The target is the head decoration protein, a viral protein.

Target sequence: MALGTMKYSEVSAPSDVEILYNSEYVGKALTLDSTAFTSGVCKAGTPMAADGKKAATSGESGSQTSTAVGVLLRDVYEDRPQGTIVIGGYINTAKAQAHSGVTVDAIAKAAMKNVVFM

Starting nanobody, numbered sequentially along its chain: QVQLQESGGGLVQAGGSLRLSCAASGRTSSILLIGWFRQAPGKEREFVAAIAWRGGSTKYVDSVKGRFTISRDNSKNTVYLEMNSLKPEDTAVYYCGALVRFHLFFNSPEGYNYWGQGTQVTVSS

Computed backbone of the complex, before any changes:
Amino acid sequence: MALGTMKYSEVSAPSDVEILYNSEYVGKALTLDSTAFTSGVCKAGTPMAADGKKAATSGESGSQTSTAVGVLLRDVYEDRPQGTIVIGGYINTAKAQAHSGVTVDAIAKAAMKNVVFM
Amino acid sequence: QVQLQESGGGLVQAGGSLRLSCAASGRTSSILLIGWFRQAPGKEREFVAAIAWRGGSTKYVDSVKGRFTISRDNSKNTVYLEMNSLKPEDTAVYYCGALVRFHLFFNSPEGYNYWGQGTQVTVSS
């Protein structure tokens, strides 16, 4: 079965914070893991792993790796844990950080090869 | 209308270093990314590194990670590629390109709207 949930730049919700630098992006559907929620929400701008957890950077200095595959596009709530991550496109770093409270580390940025932080 | 000019190429022995420059002029406010690409004889132009014009975020092809550093001097509208630990397989004409519109694949030369003339890098064994 082909993934029917990948979308190009067409989706926004009225209450969402705009984290995109440009309106165009490539998204991928992701069901968030229960560990991804803080006080019932996972905030737009959070780097996400493929398994639906928040991305993590691990390993020794000089050889660190990150599980990050994309940046959460919109706030996702634990009672409906389906979201979209940006896997290609341009992120407004200041807006994403201000909203999520997350500073995406350099290892995570490098792992997200098609995501550019502006 | 963006103009780009590369400089800094030359002949160097394996293990050596070079610093390439890409000077941008014209409508530089329209630039999203500056990318370095290289083309060896008989091969397609391949991605080396890119830097976001604003914010300074960088991307590298795996084969140059740890050896090459891309950076930007905000005051001079100039992007640099510091190349260390050079190998004979790094021999190529190096081009800088400017991406001024959204393109998903910033590591693909077809997304870049403006190009410099190229600078030759030759690494002898």

All structures here, and all effects of mutations on binding, are computed rather than measured.

The first mutant, F102M+F106N, shows a large decrease in predicted affinity. In the starting nanobody's CDR3, Phe102 lies against the target's Glu24, Tyr25, Gly89 and Tyr90, while Phe106 covers target Asn114 and Val116. The mutant cannot be placed reliably on the target. Losing a broad aromatic contact is a plausible cause, but the two mutations cannot be judged separately.

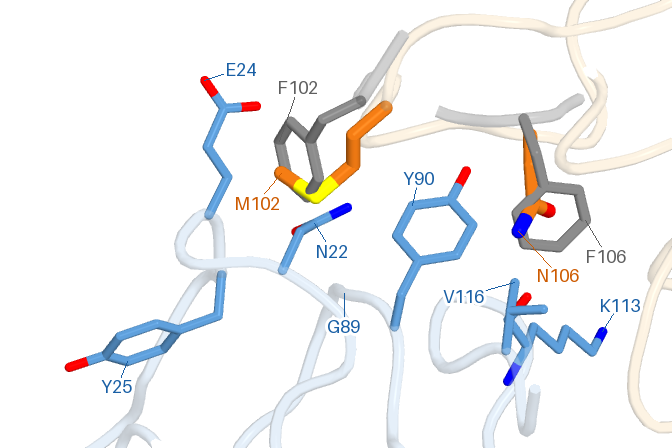
F102M+F106N, with old side chains in gray, new ones in orange, and target residues including Tyr25, Tyr90 and Val116 in blue. Dashes in these pictures mark polar contacts in a single prediction; only those that persist from model to model count as bonds in the text.

With L33R+F102L, predicted affinity also decreases steeply. Leu33, in CDR1, normally rests on the target's Tyr90 and Val116, a largely nonpolar spot that seems ill suited to a charged arginine. The binder loses its Phe102 ring at the same time, and no dependable model of the complex emerges.

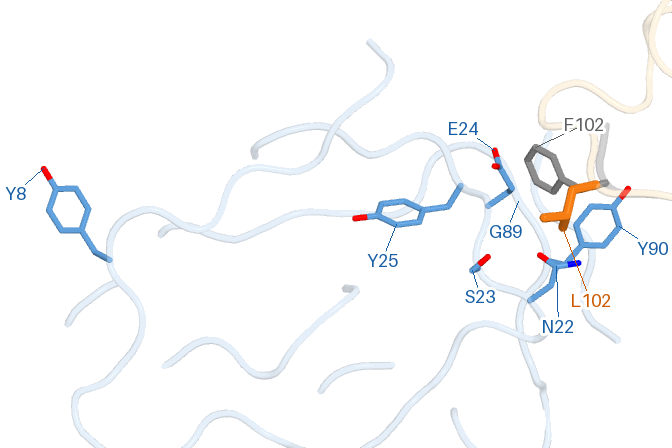
F102L among target residues Glu24, Tyr25, Gly89 and Tyr90.

L33R+F102V likewise brings a large decrease in predicted affinity. Valine has even less reach than leucine across the surface that binder Phe102 covers, and the binding mode is again uncertain. Because this mutant shares Arg33 with the previous one, the arginine alone could account for both results.

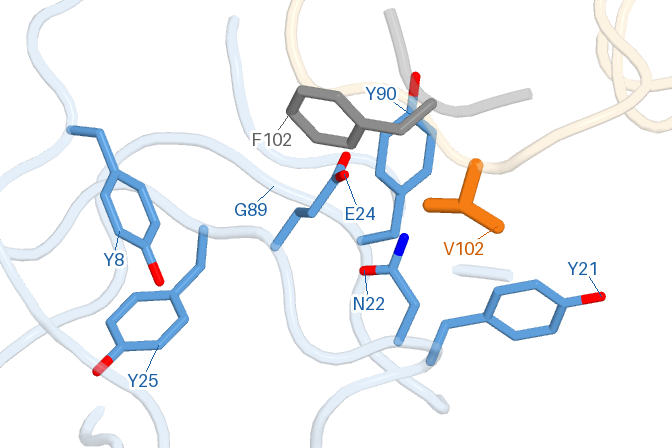
F102V with the target's Tyr21, Glu24, Tyr25 and Tyr90.

The single mutation F106Y decreases predicted affinity. It adds a hydroxyl to the CDR3 ring that lies on target Asn114 and Val116. The site may have little room for a longer, more polar group, though the mutant yields no trustworthy structure to check this against.

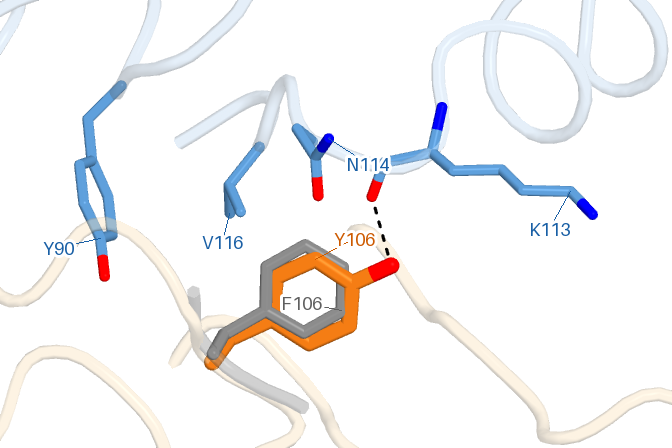
F106Y beside target residues Tyr90, Lys113, Asn114 and Val116.

Predicted affinity decreases sharply with G55F. Gly55, in CDR2, only grazes the target's Met118, and with phenylalanine there the nanobody finds no clear placement. Glycine fits tight spaces and allows unusual backbone angles, and this loop may depend on either property.

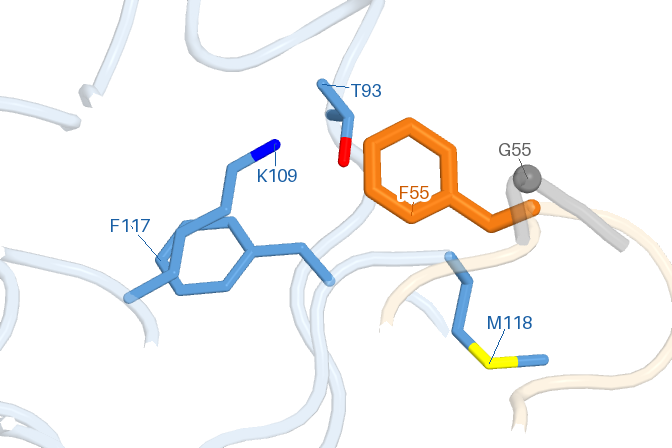
G55F laid onto the earlier design's pose, near target Thr93, Lys109, Phe117 and Met118.

F106V greatly increases predicted affinity and replaces the starting design as the running best. Where phenylalanine presses against target Asn114 and Val116, valine just brushes these two along with Tyr90 and Lys113. Elsewhere, the binder's Lys59 gains contact with target Lys113. Taken with the tyrosine result, this suggests that a ring at position 106 is too bulky, and that a compact side chain lets the rest of the interface settle.

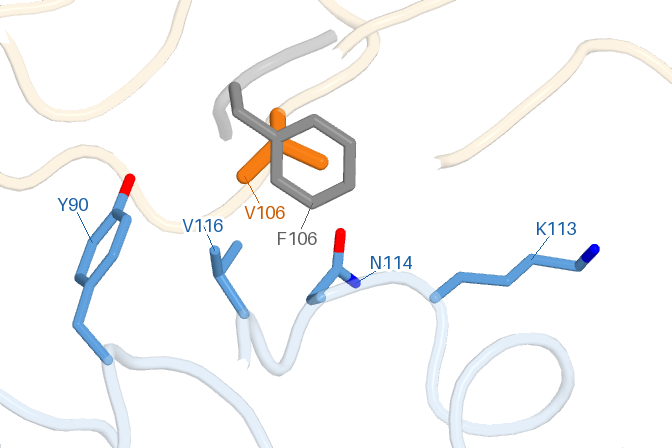
F106V beside target residues Tyr90, Lys113, Asn114 and Val116.

Adding L32I to this running best decreases predicted affinity. In CDR1, Leu32 sits against the target's Tyr21 and Tyr90, whereas isoleucine only skims Tyr90 and Met118. The effects spread: binder Leu33 loses target Val116, binder Arg54 no longer leans on Tyr21, and binder Phe102 shifts from Glu24 toward Tyr21 and Asn22. A new salt bridge between binder Asp62 and target Lys113 apparently does not compensate.

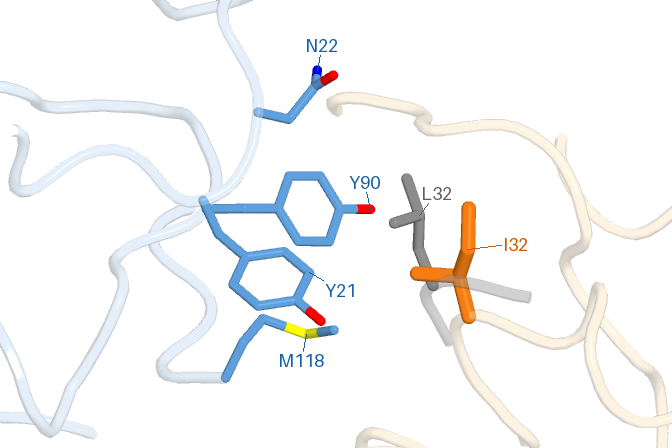
L32I with target residues Tyr21, Asn22, Tyr90 and Met118.

For S57A+L99F, the decrease in predicted affinity is large. In the running best, Ser57 of CDR2 touches target Phe117 and hydrogen-bonds to its backbone, while Leu99 of CDR3 makes glancing contact with target Tyr90. Alanine has no hydroxyl to offer, and phenylalanine adds bulk. Either could be responsible, and the modelled complex is too uncertain to say which.

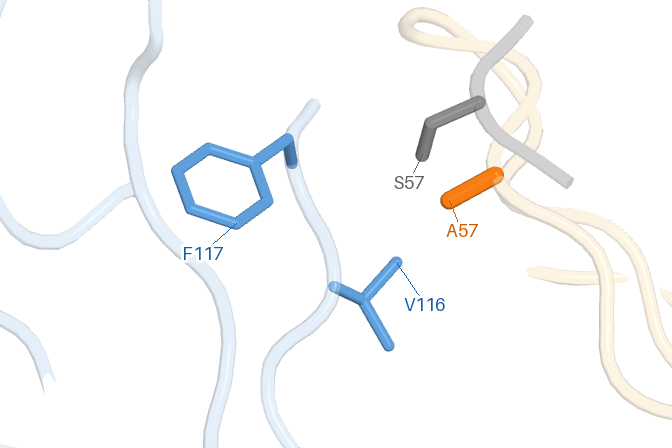
S57A next to the target's Val116 and Phe117.

On its own, S57R strongly decreases predicted affinity. A long, charged side chain replaces the serine that nestles against target Phe117, and no reliable binding mode remains. Both mutants at this position are consistent with a need for a small residue that can hydrogen-bond to the target's strand.

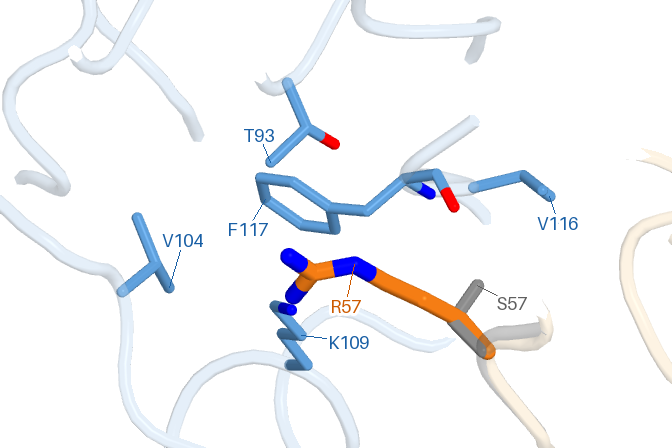
S57R laid onto the earlier design's pose, near target Thr93, Lys109, Val116 and Phe117.

Predicted affinity decreases with L99M. Like the leucine it replaces, methionine scarcely reaches the target's Tyr90, so the contacts do not explain the difference.

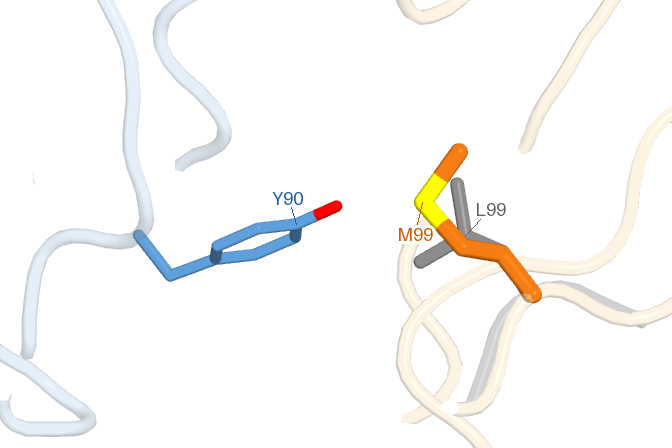
L99M beside target Tyr90.

A52S+G55Y produces a steep decrease in predicted affinity. Both positions are in CDR2, where Ala52 lightly touches target Val116, Phe117 and Met118, and Gly55 lies at the edge of Met118. The mutant has no convincing fit to the target. The resemblance to G55F casts suspicion on the ring at position 55, although a polar serine facing nonpolar residues may also contribute.

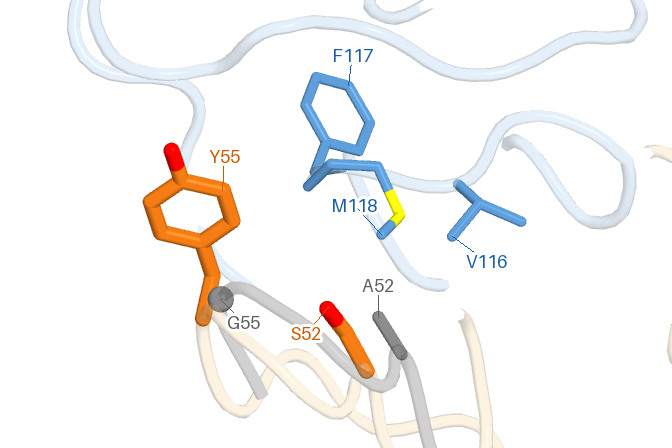
A52S+G55Y with target residues Val116, Phe117 and Met118.

L32V decreases predicted affinity. Valine keeps leucine's contact with target Tyr90 but loses Tyr21, and the surrounding contacts rearrange just as they do with isoleucine, including the salt bridge. Valine and isoleucine both branch next to the backbone, whereas leucine branches one carbon farther out. That shape probably lets it span both target tyrosines.

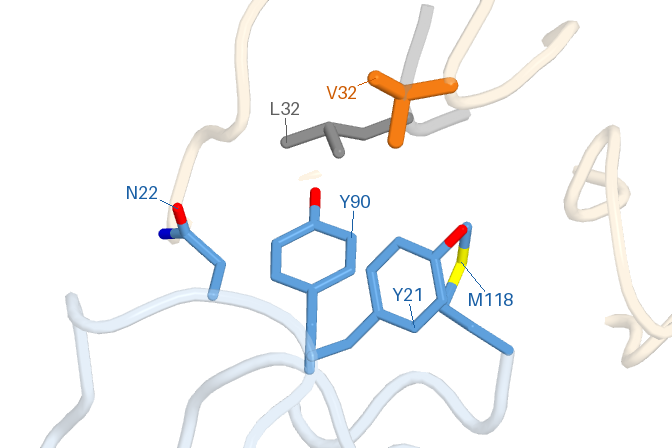
L32V with target residues Tyr21, Asn22, Tyr90 and Met118.

With R54I+L99N, predicted affinity increases, and both mutations join F106V in the running best. In CDR2, Arg54 hydrogen-bonds to target Tyr21 and lies against both Tyr21 and Met118, while isoleucine retains only the Met118 contact. In CDR3, Asn99 turns a marginal contact with target Tyr90 into a hydrogen bond. An amide suits a tyrosine hydroxyl, and a nonpolar side chain suits methionine, but neither mutation is tested alone, so the gain belongs to the pair.

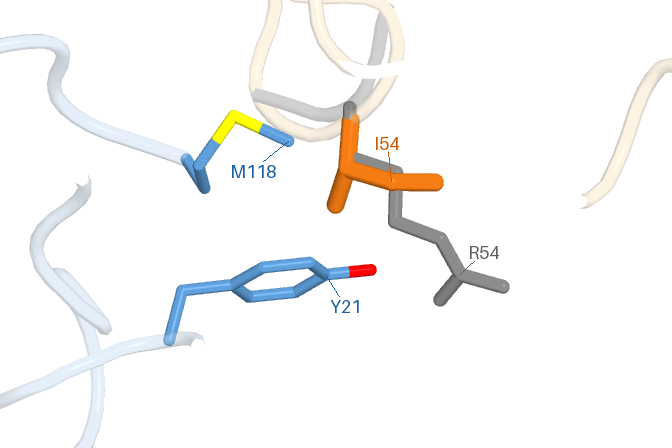
R54I next to the target's Tyr21 and Met118.

G55S+N99S greatly decreases predicted affinity. The binder's Ser55 gains a hydrogen bond to the backbone of target Phe117 and firmer contact with Met118, and binder Ile54 now reaches target Tyr21. Binder Ser99, however, lacks the hydrogen bond that asparagine makes to target Tyr90. That loss, or strain from replacing the glycine, may outweigh the additions. New contacts alone are no guarantee of a better design.

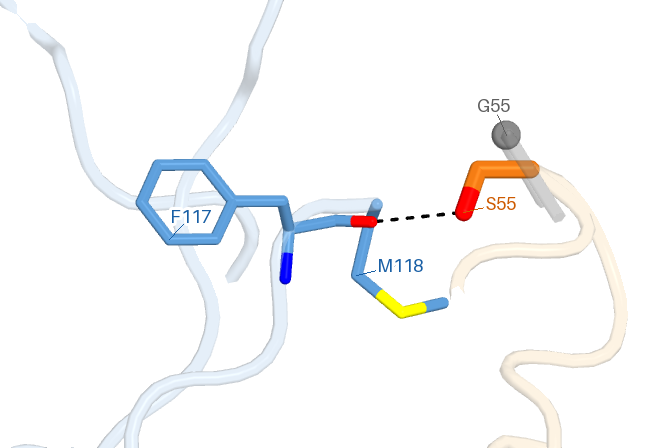
G55S next to the target's Phe117 and Met118.

A large decrease in predicted affinity follows I54P+F102Y. Binder Pro54 contacts target Tyr21 as well as Met118, and binder Ala52 closes onto Met118. Binder Tyr102 gains a hydrogen bond from its backbone to target Glu24 and trades contact with Tyr25 for Gly88. These contacts offer no clear explanation. Proline may constrain CDR2 unfavorably, or the added hydroxyl may be costly to bury.

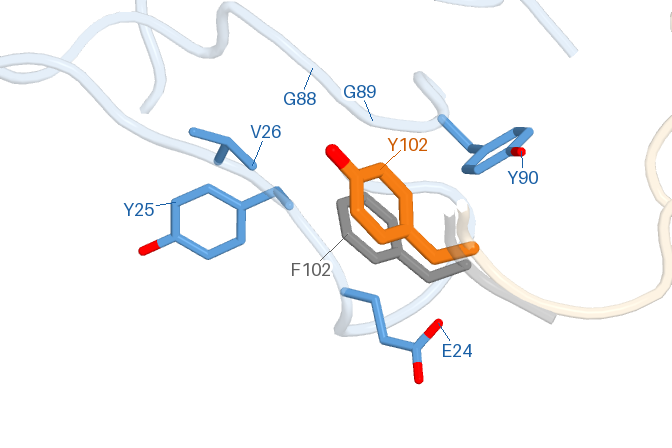
F102Y among target residues Glu24, Tyr25, Val26, Gly88, Gly89 and Tyr90.

K59R leaves predicted affinity essentially unchanged, and the running best keeps its lysine. From CDR2, Lys59 hydrogen-bonds to the target backbone at Lys109, Met112 and Val115, whereas arginine does so at Lys113 and Val115. In the mutant's CDR3, His103 also gains a backbone hydrogen bond to target Tyr90, while Leu104 and Val106 settle against target Asn114 and Val116, respectively. Both positively charged side chains can donate hydrogen bonds to backbone carbonyls, which may explain the even exchange.

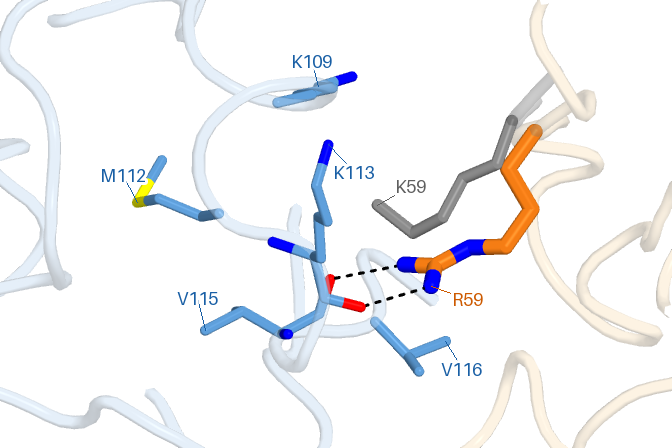
K59R with target residues Lys109, Met112, Lys113, Val115 and Val116.

L104P increases predicted affinity and is carried into the running best. Leu104, in CDR3, lies against target Val26 and Gly88, while proline makes only light contact with these and Asn114. Binder Phe102 also loses contact with target Val26 and Gly89. The thinner contacts do not account for the gain, but proline's restricted backbone may help hold the loop in a suitable shape.

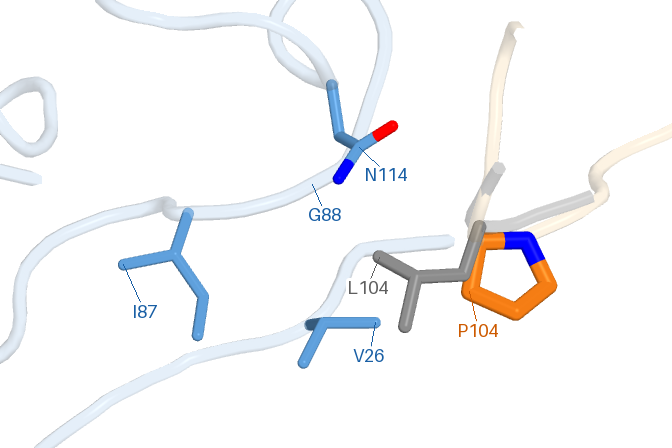
L104P near target residues Val26, Ile87, Gly88 and Asn114.

The best design overall carries R54I+L99N+L104P+F106V. Its predicted affinity is far higher than that of the starting nanobody, and its interface is modelled with confidence.

Final sequence: QVQLQESGGGLVQAGGSLRLSCAASGRTSSILLIGWFRQAPGKEREFVAAIAWIGGSTKYVDSVKGRFTISRDNSKNTVYLEMNSLKPEDTAVYYCGANVRFHPFVNSPEGYNYWGQGTQVTVSS

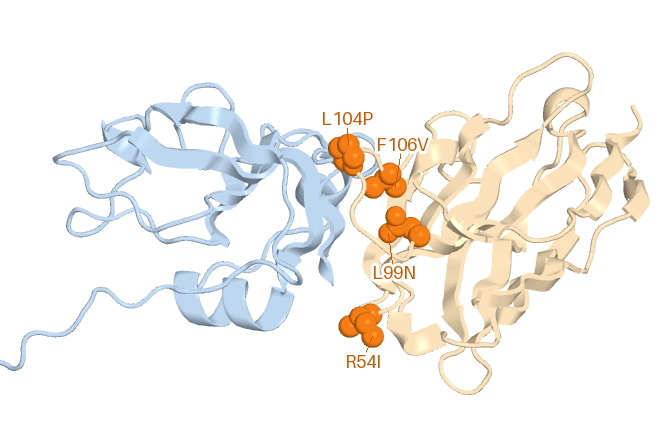
The whole final complex, with the target in pale blue, the binder in pale orange, and the side chains of R54I+L99N+L104P+F106V as orange spheres.

Against this target, the predictions favor a binder that combines well-fitted nonpolar contacts with hydrogen bonds to exposed backbone. In CDR1, Leu32 spans target Tyr21 and Tyr90, and Leu33 covers target Tyr90 and Val116. In CDR2 of the final design, nonpolar Ile54 meets target Tyr21 and Met118, while small, polar Ser57 bonds to the backbone of target Phe117. Binder position 59 suits a long, positively charged donor, either lysine or arginine, that reaches the target backbone around Val115.

In CDR3, the predictions favor keeping Phe102 against target Glu24, Tyr25 and Tyr90, and placing Asn99 where it can hydrogen-bond to Tyr90. Compact residues do best farther along the loop: proline at 104, and valine at 106, which in the final design touches target Asn114 and hydrogen-bonds to it through its own backbone. The preferences for binder Leu33, Ile54, Asn99 and Phe102 are less certain, because they rest on paired mutations.

The binder changes that the predictions disfavor are branching next to the backbone at 32, a long charged side chain at 57, methionine at 99, and aromatic rings at 106 or at 55, where glycine is the safest choice.